Biochemist: The target is an acyl-CoA dehydrogenase from Nocardioides, possibly just one domain: MTALPSPHLLDTLGTAVDARLGADHPDRAFTIKLCAEAIGFSWILSRRMPDGHVGRRARTSAALLLELAFPEMRAGVRHQLSVACEIIATGAHVPLTD

The starting binder is an antibody Fv: VH: EVKLVESGGGLVAPGGSLKLSCAASGFTFSSYSMSWVRQTPEKRLEWVAYINNKGDTTYYPDTVKGRFTISRDNAKNTLYLQMSSLKSEDTAIYYCIRRQNNNRYWGQGTTLTVSS VL: DVLMTQTPLSLPVSLGDQASISCRSSQTLDFFFGLIFLEWYLQKPGQSPKLLIYRASNRLSGVPDRFSGSGSGTDFTLKISRVEAEDLGVYYCFQDDKAPNTFGGGTKLEIK

Structure prediction before any mutation:
């Protein structure tokens, strides 16, 4: 339960989702939840598999969850969100607007 | 500084129409989604419309769906709410809202009264 | 729709008292990783609502530390440790977990 997304990283994720989906979009909360789940699972797995692939796992997980939950979302938007999850999972800067 | 100024409120008979405006300044309007929230005389708050930054995605709760239309003019930094088929329960102060990060910026509101 | 029920409707206090305001949701707002899309607002007389707390427990920058939010599941609480005159007004909880986003009915904090 420790090492879950911090308040700062959750703020960063919210900003990234807002830039790509739209602030207060009706699917905003669920999109943030799926992305946080993908990031959190990648971090948990990386403690057992310290192979430097935390970003790639977050991206892959987010892409799969977004495809399952939002097949009708534009594929470009799903891709941009999965890339944002990769960047956040590695701690890199995430662009605020598209 | 972020500034949101609503206008266009007034007295309208039931069944009538009215268009509200919200003038935005102090930020890049075209980069942000916008919303309208209303407050009834009983002080209850209700989210009534959402529009994304490009204006191509909107959302309405069932209470106003089909009667209200949110729109924006990004060249004029202005948000609109076109209301039709007005009912007495639409009487409220209408606020325009912008979200940034974790905060929401509210205007001062404009009052719609729907009465005989 | 998620129904948000606030209690009490009116909360008379003396300055310096601790105040506690309850908000209950008709559906759970919890999610993994402590994500709770629950906010608290204060509307002072003659003003628009202002955000105090986001994601159940995070104070917005500039909000005094006498305000604290807590809760999980369906039960949430806003506490004010020492009420000051500037804290008087109507408090609203708000969920943006499920569309349509909905507010509680409000709790008026007023001097006894």
């Amino acid at each position: 339960m420790t090492a879950l997304p911090s308040p700062h990283l959750l703020d960063t994720l919210g900003t990234a989702v807002d830039a790509r989906l739209g602030a207060d979009h009706p699917d905003r909360a669920f999109t943030i939840k799926l992305c946080a789940e993908a990031i959190g699972f990648s971090w948990i797995l990386s403690r057992r598999m310290p192979d430097g692939h935390v970003g790639r796992r977050a991206r892959t997980s987010a892409a799969l969850l977004l495809e399952l939950a939002f097949p009708e979302m534009r594929a470009g938007v799903r891709h941009q969100l999965s890339v944002a999850c990769e960047i956040i999972a590695t701690g890199a800067h995430v662009p605020l607007t598209d | 500084e972020v500034k949101l100024v609503e206008s266009g409120g007034g007295l309208v008979a039931p069944g009538g129409s009215l268009k509200l405006s919200c003038a935005a300044s102090g930020f890049t309007f075209s980069s942000y989604s916008m919303s309208w929230v209303r407050q009834t005389p009983e002080k209850r708050l209700e989210w009534v419309a959402y529009i994304n930054n490009k204006g191509d995605t909107t959302y309405y709760p069932d209470t106003v769906k089909g009667r209200f239309t949110i729109s924006r003019d990004n060249a004029k930094n202005t948000l609109y709410l076109q209301m039709s088929s007005l009912k007495s329960e639409d009487t409220a102060i209408y606020y325009c809202i912008r979200r940034q990060n974790n905060n929401r910026y509210w205007g001062q509101g404009t009052t719609l009264t729907v009465s005989s | 729709d998620v129904l948000m029920t606030q209690t009490p409707l009116s909360l008379p206090v003396s300055l310096g008292d601790q105040a506690s305001i309850s908000c209950r949701s008709s559906q759970t707002l919890d999610f993994f990783f402590g994500l709770i899309f629950l906010e608290w607002y204060l509307q002072k007389p003659g003003q628009s609502p202002k955000l105090l707390i986001y994601r159940a427990s995070n104070r917005l920058s500039g909000v005094p530390d006498r305000f604290s939010g807590s809760g999980s599941g369906t039960d949430f609480t806003l506490k004010i440790s020492r009420v000051e005159a500037e804290d008087l007004g109507v408090y609203y909880c708000f969920q943006d977990d499920k569309a349509p986003n909905t507010f509680g009915g409000g709790t008026k904090l007023e001097i006894k």

How does it sit?

Structural biologist: Every structure and outcome here comes from computation, not an assay. H: and L: mark the binder's heavy and light chains, each numbered sequentially; unprefixed residues are the target's. The heavy chain holds the loop from A23 to P26, with H:R99 and H:R104 forming salt bridges to D24. Hydrophobic CDR-L1 side chains cover the helix around K33, while H:N102 and L:R55 meet D11 on another helix.

Biochemist: What does H:N102D do to affinity?

Structural biologist: It lowers predicted affinity sharply. This CDR-H3 asparagine hydrogen-bonds to D11, and the mutant has no reliable pose. Aspartate probably replaces a hydrogen-bond donor with a repelling charge.

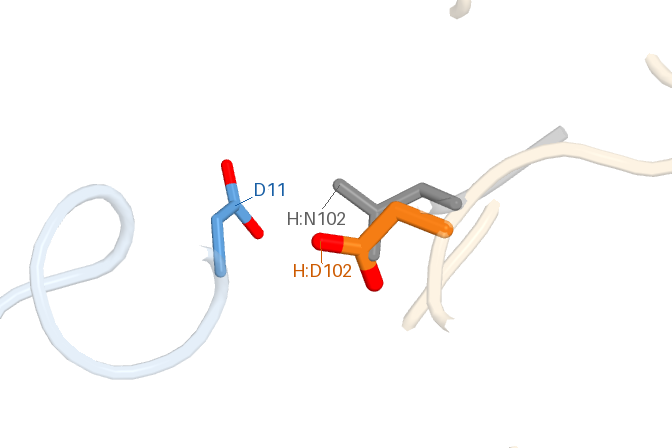
H:N102D overlaid on the parent pose near D11, with the old side chain gray, the new orange and target residues blue. In every panel, a dashed line is a polar contact in that particular model; a bond that most other predictions lack is treated as absent in the text.

Biochemist: Would H:S33W disrupt binding?

Structural biologist: Yes, severely, the model predicts. The CDR-H1 serine touches A23 and hydrogen-bonds to its backbone. Tryptophan leaves the placement uncertain, probably being too bulky beside that loop.

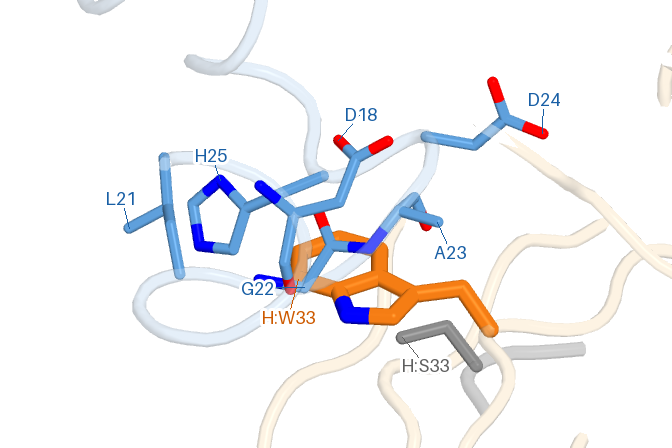
H:S33W overlaid on the parent pose near G22, A23 and D24.

Biochemist: Will L:F33I let the binder engage more strongly?

Structural biologist: Yes, predicted binding improves. In CDR-L1, phenylalanine touches L4, P5, A36, E37 and G40; isoleucine rests on L4 and K33. L:Y54 loses its hydrogen bond to D11, but L:F31 gains a backbone hydrogen bond to K33, and L:F32 reaches K33 and L34. The smaller residue may let the loop settle against the helix. This becomes the parent sequence.

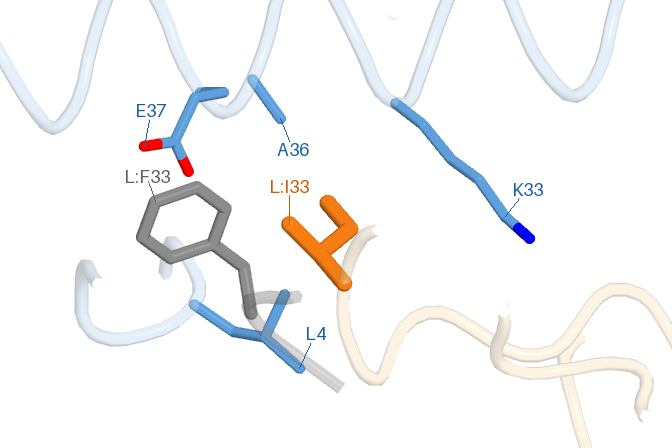
L:F33I near L4, K33 and E37, with the old binder overlaid on the new pose.

Biochemist: H:N101K: good idea or bad for binding?

Structural biologist: Bad; predicted binding drops steeply. The CDR-H3 asparagine only grazes T15 and D18, yet lysine yields no dependable pose. Such light contacts don't explain the loss.

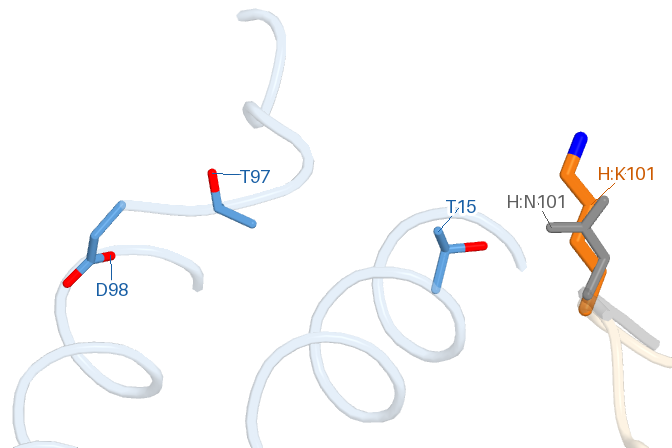
H:N101K with T15, T97 and D98.

Biochemist: My colleague thinks L:F32G with L:I33Y binds more poorly than the parent sequence. True?

Structural biologist: Yes, far more poorly in the prediction. L:F32 covers F30, K33, L34 and E37, whereas glycine makes no lasting contact. Tyrosine leaves K33 and touches T2, L4, A36 and E37. The binder shifts, and L:F31 and L:L35 lose their backbone hydrogen bonds to K33. Either mutation could be responsible.

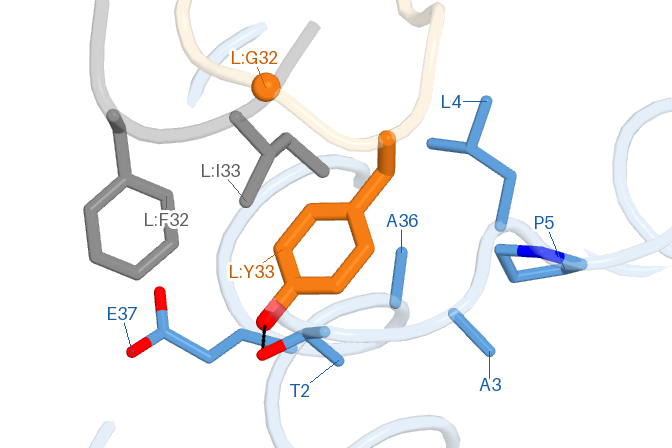
L:F32G and L:I33Y near L4, A36 and E37, with the old binder overlaid on the new pose.

Biochemist: What does L:F37L do to affinity?

Structural biologist: Predicted affinity falls a long way. The CDR-L1 ring lies against A29, I32 and K33, and leucine gives no trustworthy pose. It is still hydrophobic, so the ring's shape probably matters.

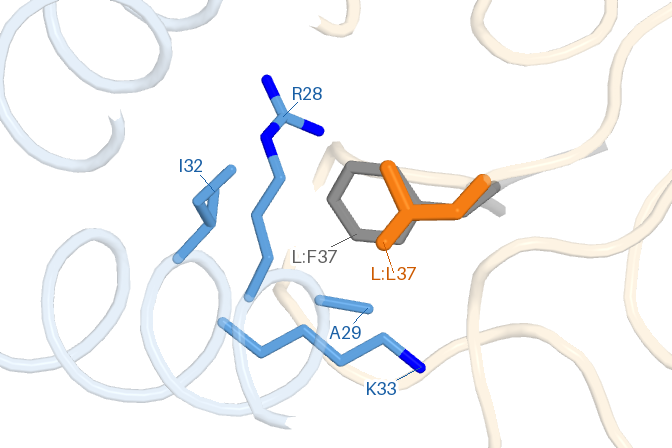
L:F37L overlaid on the parent pose near A29, I32 and K33.

Biochemist: Would L:L35V disrupt binding?

Structural biologist: No, it enhances predicted binding. Valine keeps leucine's contacts with L10 and K33, including the backbone hydrogen bond to K33, and adds P5, although L:I33 leaves L4. A shorter branched side chain seems to fit this part of CDR-L1 better. The mutation carries forward.

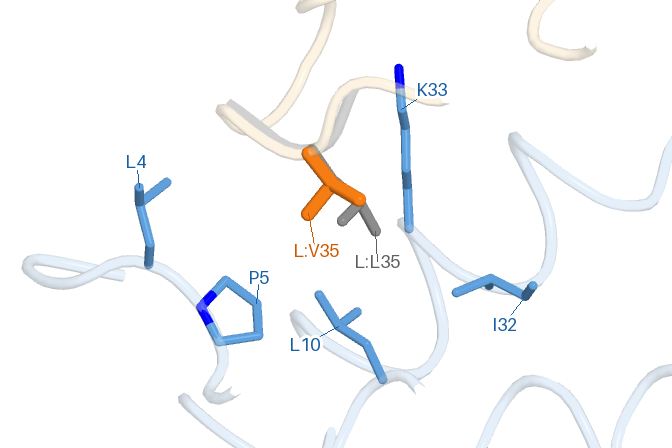
L:L35V with P5, L10 and K33.

Biochemist: Will H:T57E with L:N101F strengthen engagement?

Structural biologist: Yes, the model expects stronger binding. In CDR-H2, threonine only brushes H25, while glutamate lies against it and forms a hydrogen bond. In CDR-L3, asparagine grazes D24, while phenylalanine covers D24 and P26. H:S33 loosens from A23. Both longer side chains plausibly fill gaps around the target loop, but their contributions can't be separated. Both join the parent sequence.

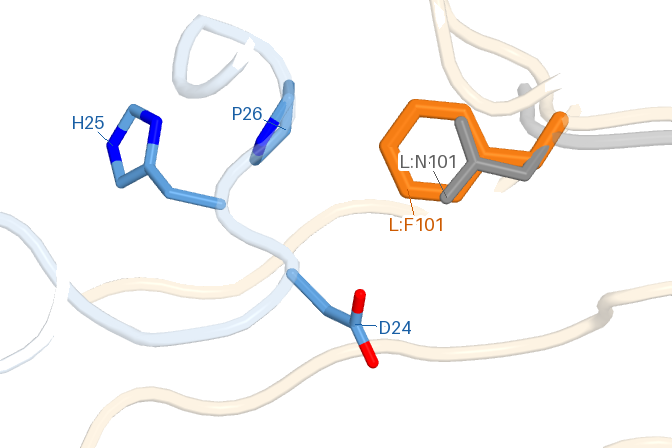
L:N101F with D24, H25 and P26.

Biochemist: L:A99S: good idea or bad?

Structural biologist: Neither; predicted binding holds steady. Both small residues touch P26 from CDR-L3, so the hydroxyl apparently adds little. H:Y59 picks up packing against H25 as H:E57 loses it. The parent sequence keeps alanine.

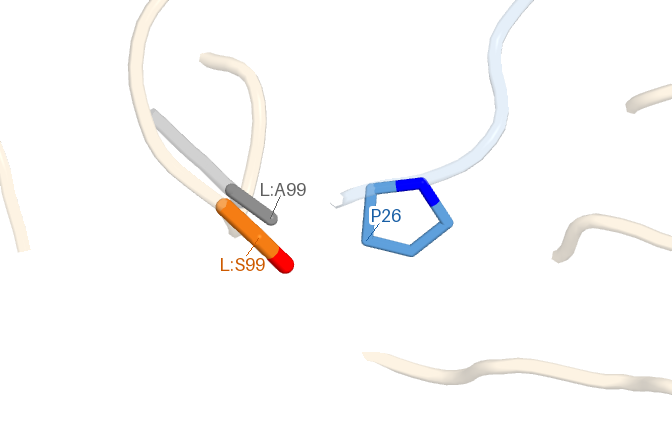
L:A99S beside P26.

Biochemist: Is my colleague right that H:N52L with L:F37Y binds more poorly?

Structural biologist: Yes, predicted binding is much weaker. H:N52, in CDR-H2, has no consistent target contact, while L:F37 lies on A29, I32 and K33. The candidate has no reliable pose. A hydroxyl might fit poorly in that mostly nonpolar patch, but the leucine could also be responsible.

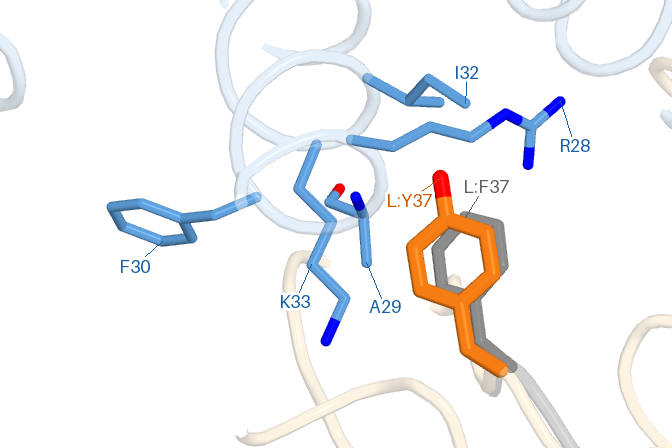
L:F37Y overlaid on the parent pose near A29, I32 and K33.

Biochemist: What does L:Y54Q do to affinity?

Structural biologist: It lowers it, in the model. This framework tyrosine only skims D11, as does glutamine. Elsewhere, H:S33 and H:S35 gain hydrogen bonds to the A23 backbone and D24, while H:E57 loses packing against H25. These contacts offer no clear explanation.

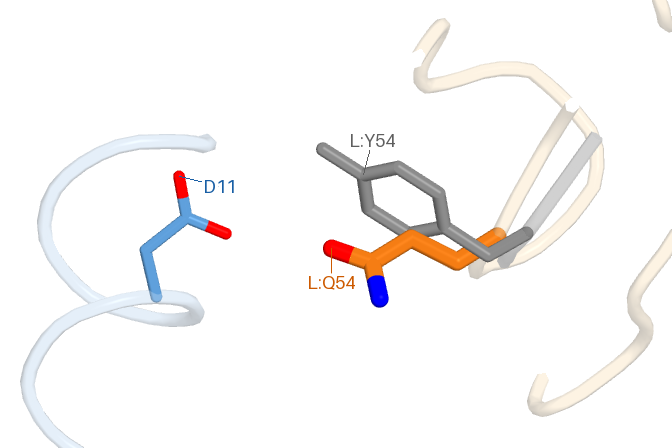
L:Y54Q beside D11.

Biochemist: Would L:Y54E disrupt binding?

Structural biologist: Yes, predicted binding weakens. Glutamate puts negative charge near D11, H:N102 loses its hydrogen bond there, and H:W47 leaves D24. Repulsion may contribute, but neutral glutamine also does worse, so the tyrosine ring itself may support the interface.

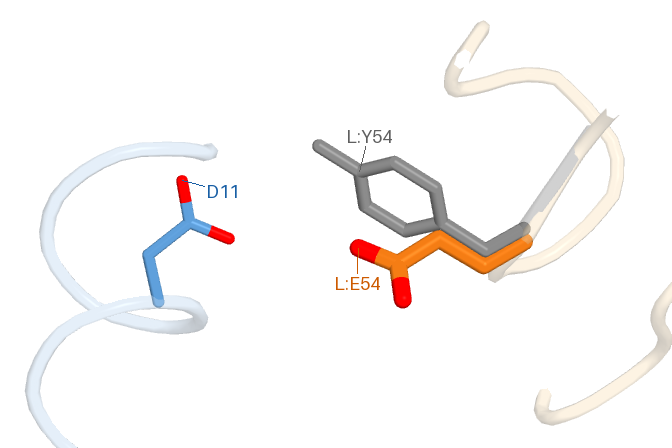
L:Y54E beside D11.

Biochemist: Will H:Y50Q with H:Y59H give stronger engagement?

Structural biologist: No, far weaker by prediction. In CDR-H2, H:Y50 spans D24, H25 and P26, and H:Y59 also touches P26. The candidate can't be placed with confidence. It probably misses the broad aromatic surface against the loop, though neither mutation is isolated.

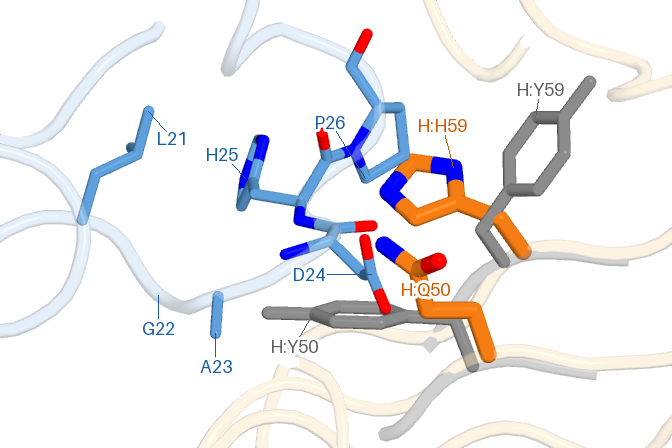
H:Y50Q and H:Y59H overlaid on the parent pose near D24, H25 and P26.

Biochemist: H:S33L: good idea or bad?

Structural biologist: Bad; predicted binding falls sharply. Serine now only brushes G22 and A23, yet leucine, like tryptophan, leaves no dependable pose. Together they suggest little room for a large hydrophobic residue.

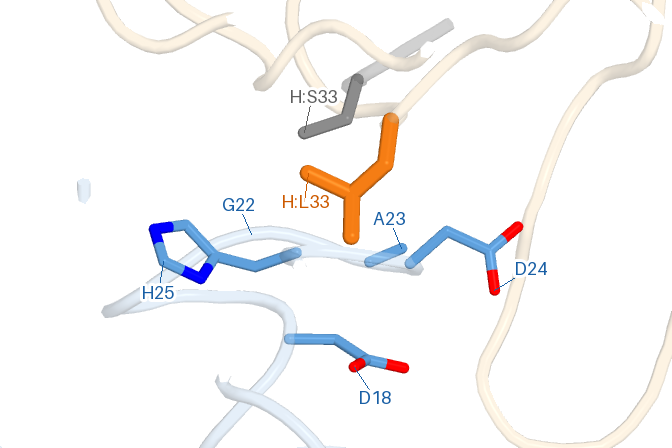
H:S33L overlaid on the parent pose near G22, A23 and D24.

Biochemist: My colleague expects H:N102Y to bind more poorly than the parent sequence. Do you agree?

Structural biologist: Yes, the prediction is weaker binding. Tyrosine rests against D11 but loses asparagine's hydrogen bond, and H:S33 regaining its bond to the A23 backbone doesn't compensate. Taken with the aspartate result, this suggests D11 favors a well-placed donor here.

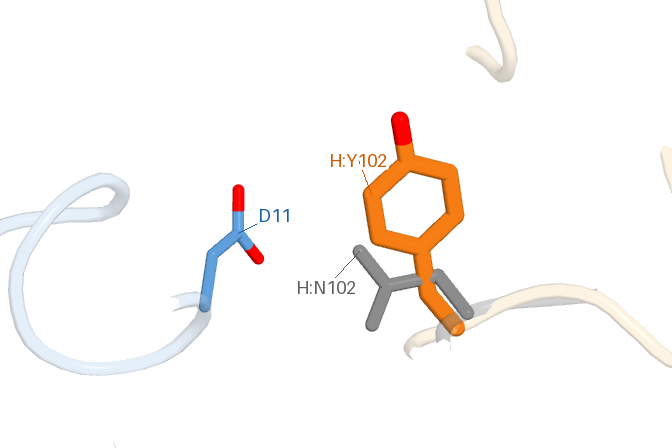
H:N102Y beside D11.

Biochemist: What do H:E57I and L:D97Y together do to affinity?

Structural biologist: They greatly lower predicted affinity. H:E57 hydrogen-bonds to H25, and L:D97, in CDR-L3, forms a salt bridge with K33. The candidate removes both carboxylates and has no trustworthy pose. Either loss could account for that.

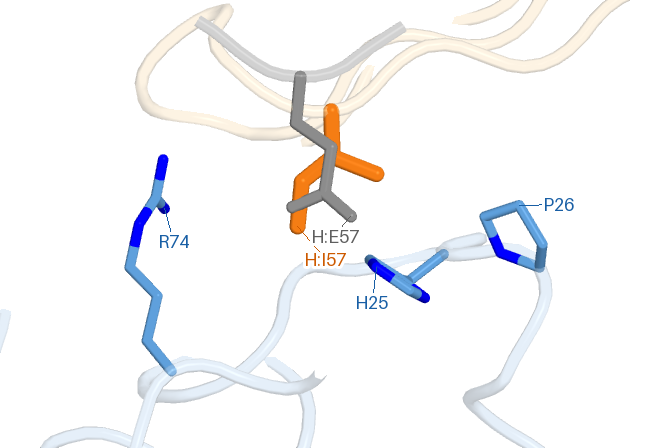
H:E57I overlaid on the parent pose near H25, P26 and R74.

Biochemist: Would L:I33W disrupt binding?

Structural biologist: Yes, modelled binding declines. Isoleucine touches P5 and K33; tryptophan reaches A3, L4, P5 and E37, hydrogen-bonding to E37. However, L:F31 loses its backbone hydrogen bond to K33, and L:F32 leaves F30 and K33. As with the original phenylalanine, a large ring seems to gain contacts at its neighbors' expense.

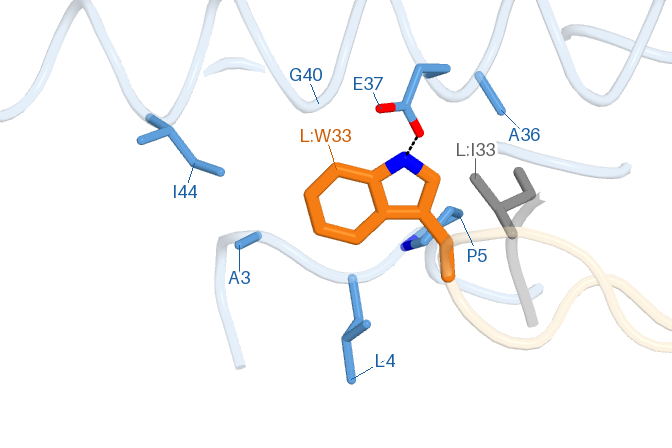
L:I33W near L4, P5 and E37, with the old binder overlaid on the new pose.

Biochemist: Which design comes out best?

Structural biologist: The one carrying L:F33I, L:L35V, H:T57E and L:N101F, predicted to bind far better than the start, with a confidently modelled interface: VH: EVKLVESGGGLVAPGGSLKLSCAASGFTFSSYSMSWVRQTPEKRLEWVAYINNKGDETYYPDTVKGRFTISRDNAKNTLYLQMSSLKSEDTAIYYCIRRQNNNRYWGQGTTLTVSS VL: DVLMTQTPLSLPVSLGDQASISCRSSQTLDFFIGVIFLEWYLQKPGQSPKLLIYRASNRLSGVPDRFSGSGSGTDFTLKISRVEAEDLGVYYCFQDDKAPFTFGGGTKLEIK

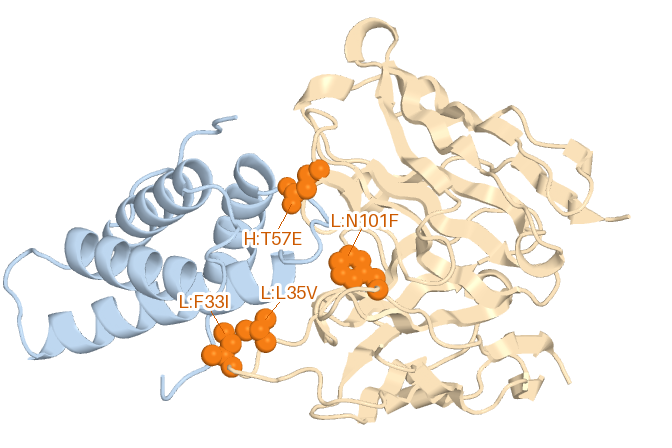
The final complex, with the target pale blue, the binder pale orange and changed side chains as orange spheres.

Biochemist: So what does this target want?

Structural biologist: Along the K33 helix, the predictions favor compact branched residues, L:I33 and L:V35, beside the rings of L:F32 and L:F37, with CDR-L1 backbone hydrogen bonds and L:D97 holding K33.

Around D24 to P26, the favored design has aromatics at H:Y50, H:Y59 and L:F101, arginines H:R99 and H:R104 for D24, and H:E57 for H25. Those arginines are never varied, and the evidence for the others, like that for L:F32 and L:D97, comes from paired mutations. At D11, the model favors the donor H:N102, with L:R55 supplying a salt bridge and L:Y54 retained. L:A99 tolerates serine.

The predictions argue against bulk at H:S33, aromatics replacing L:I33, leucine replacing L:F37, lysine replacing H:N101, and negative charge beside D11.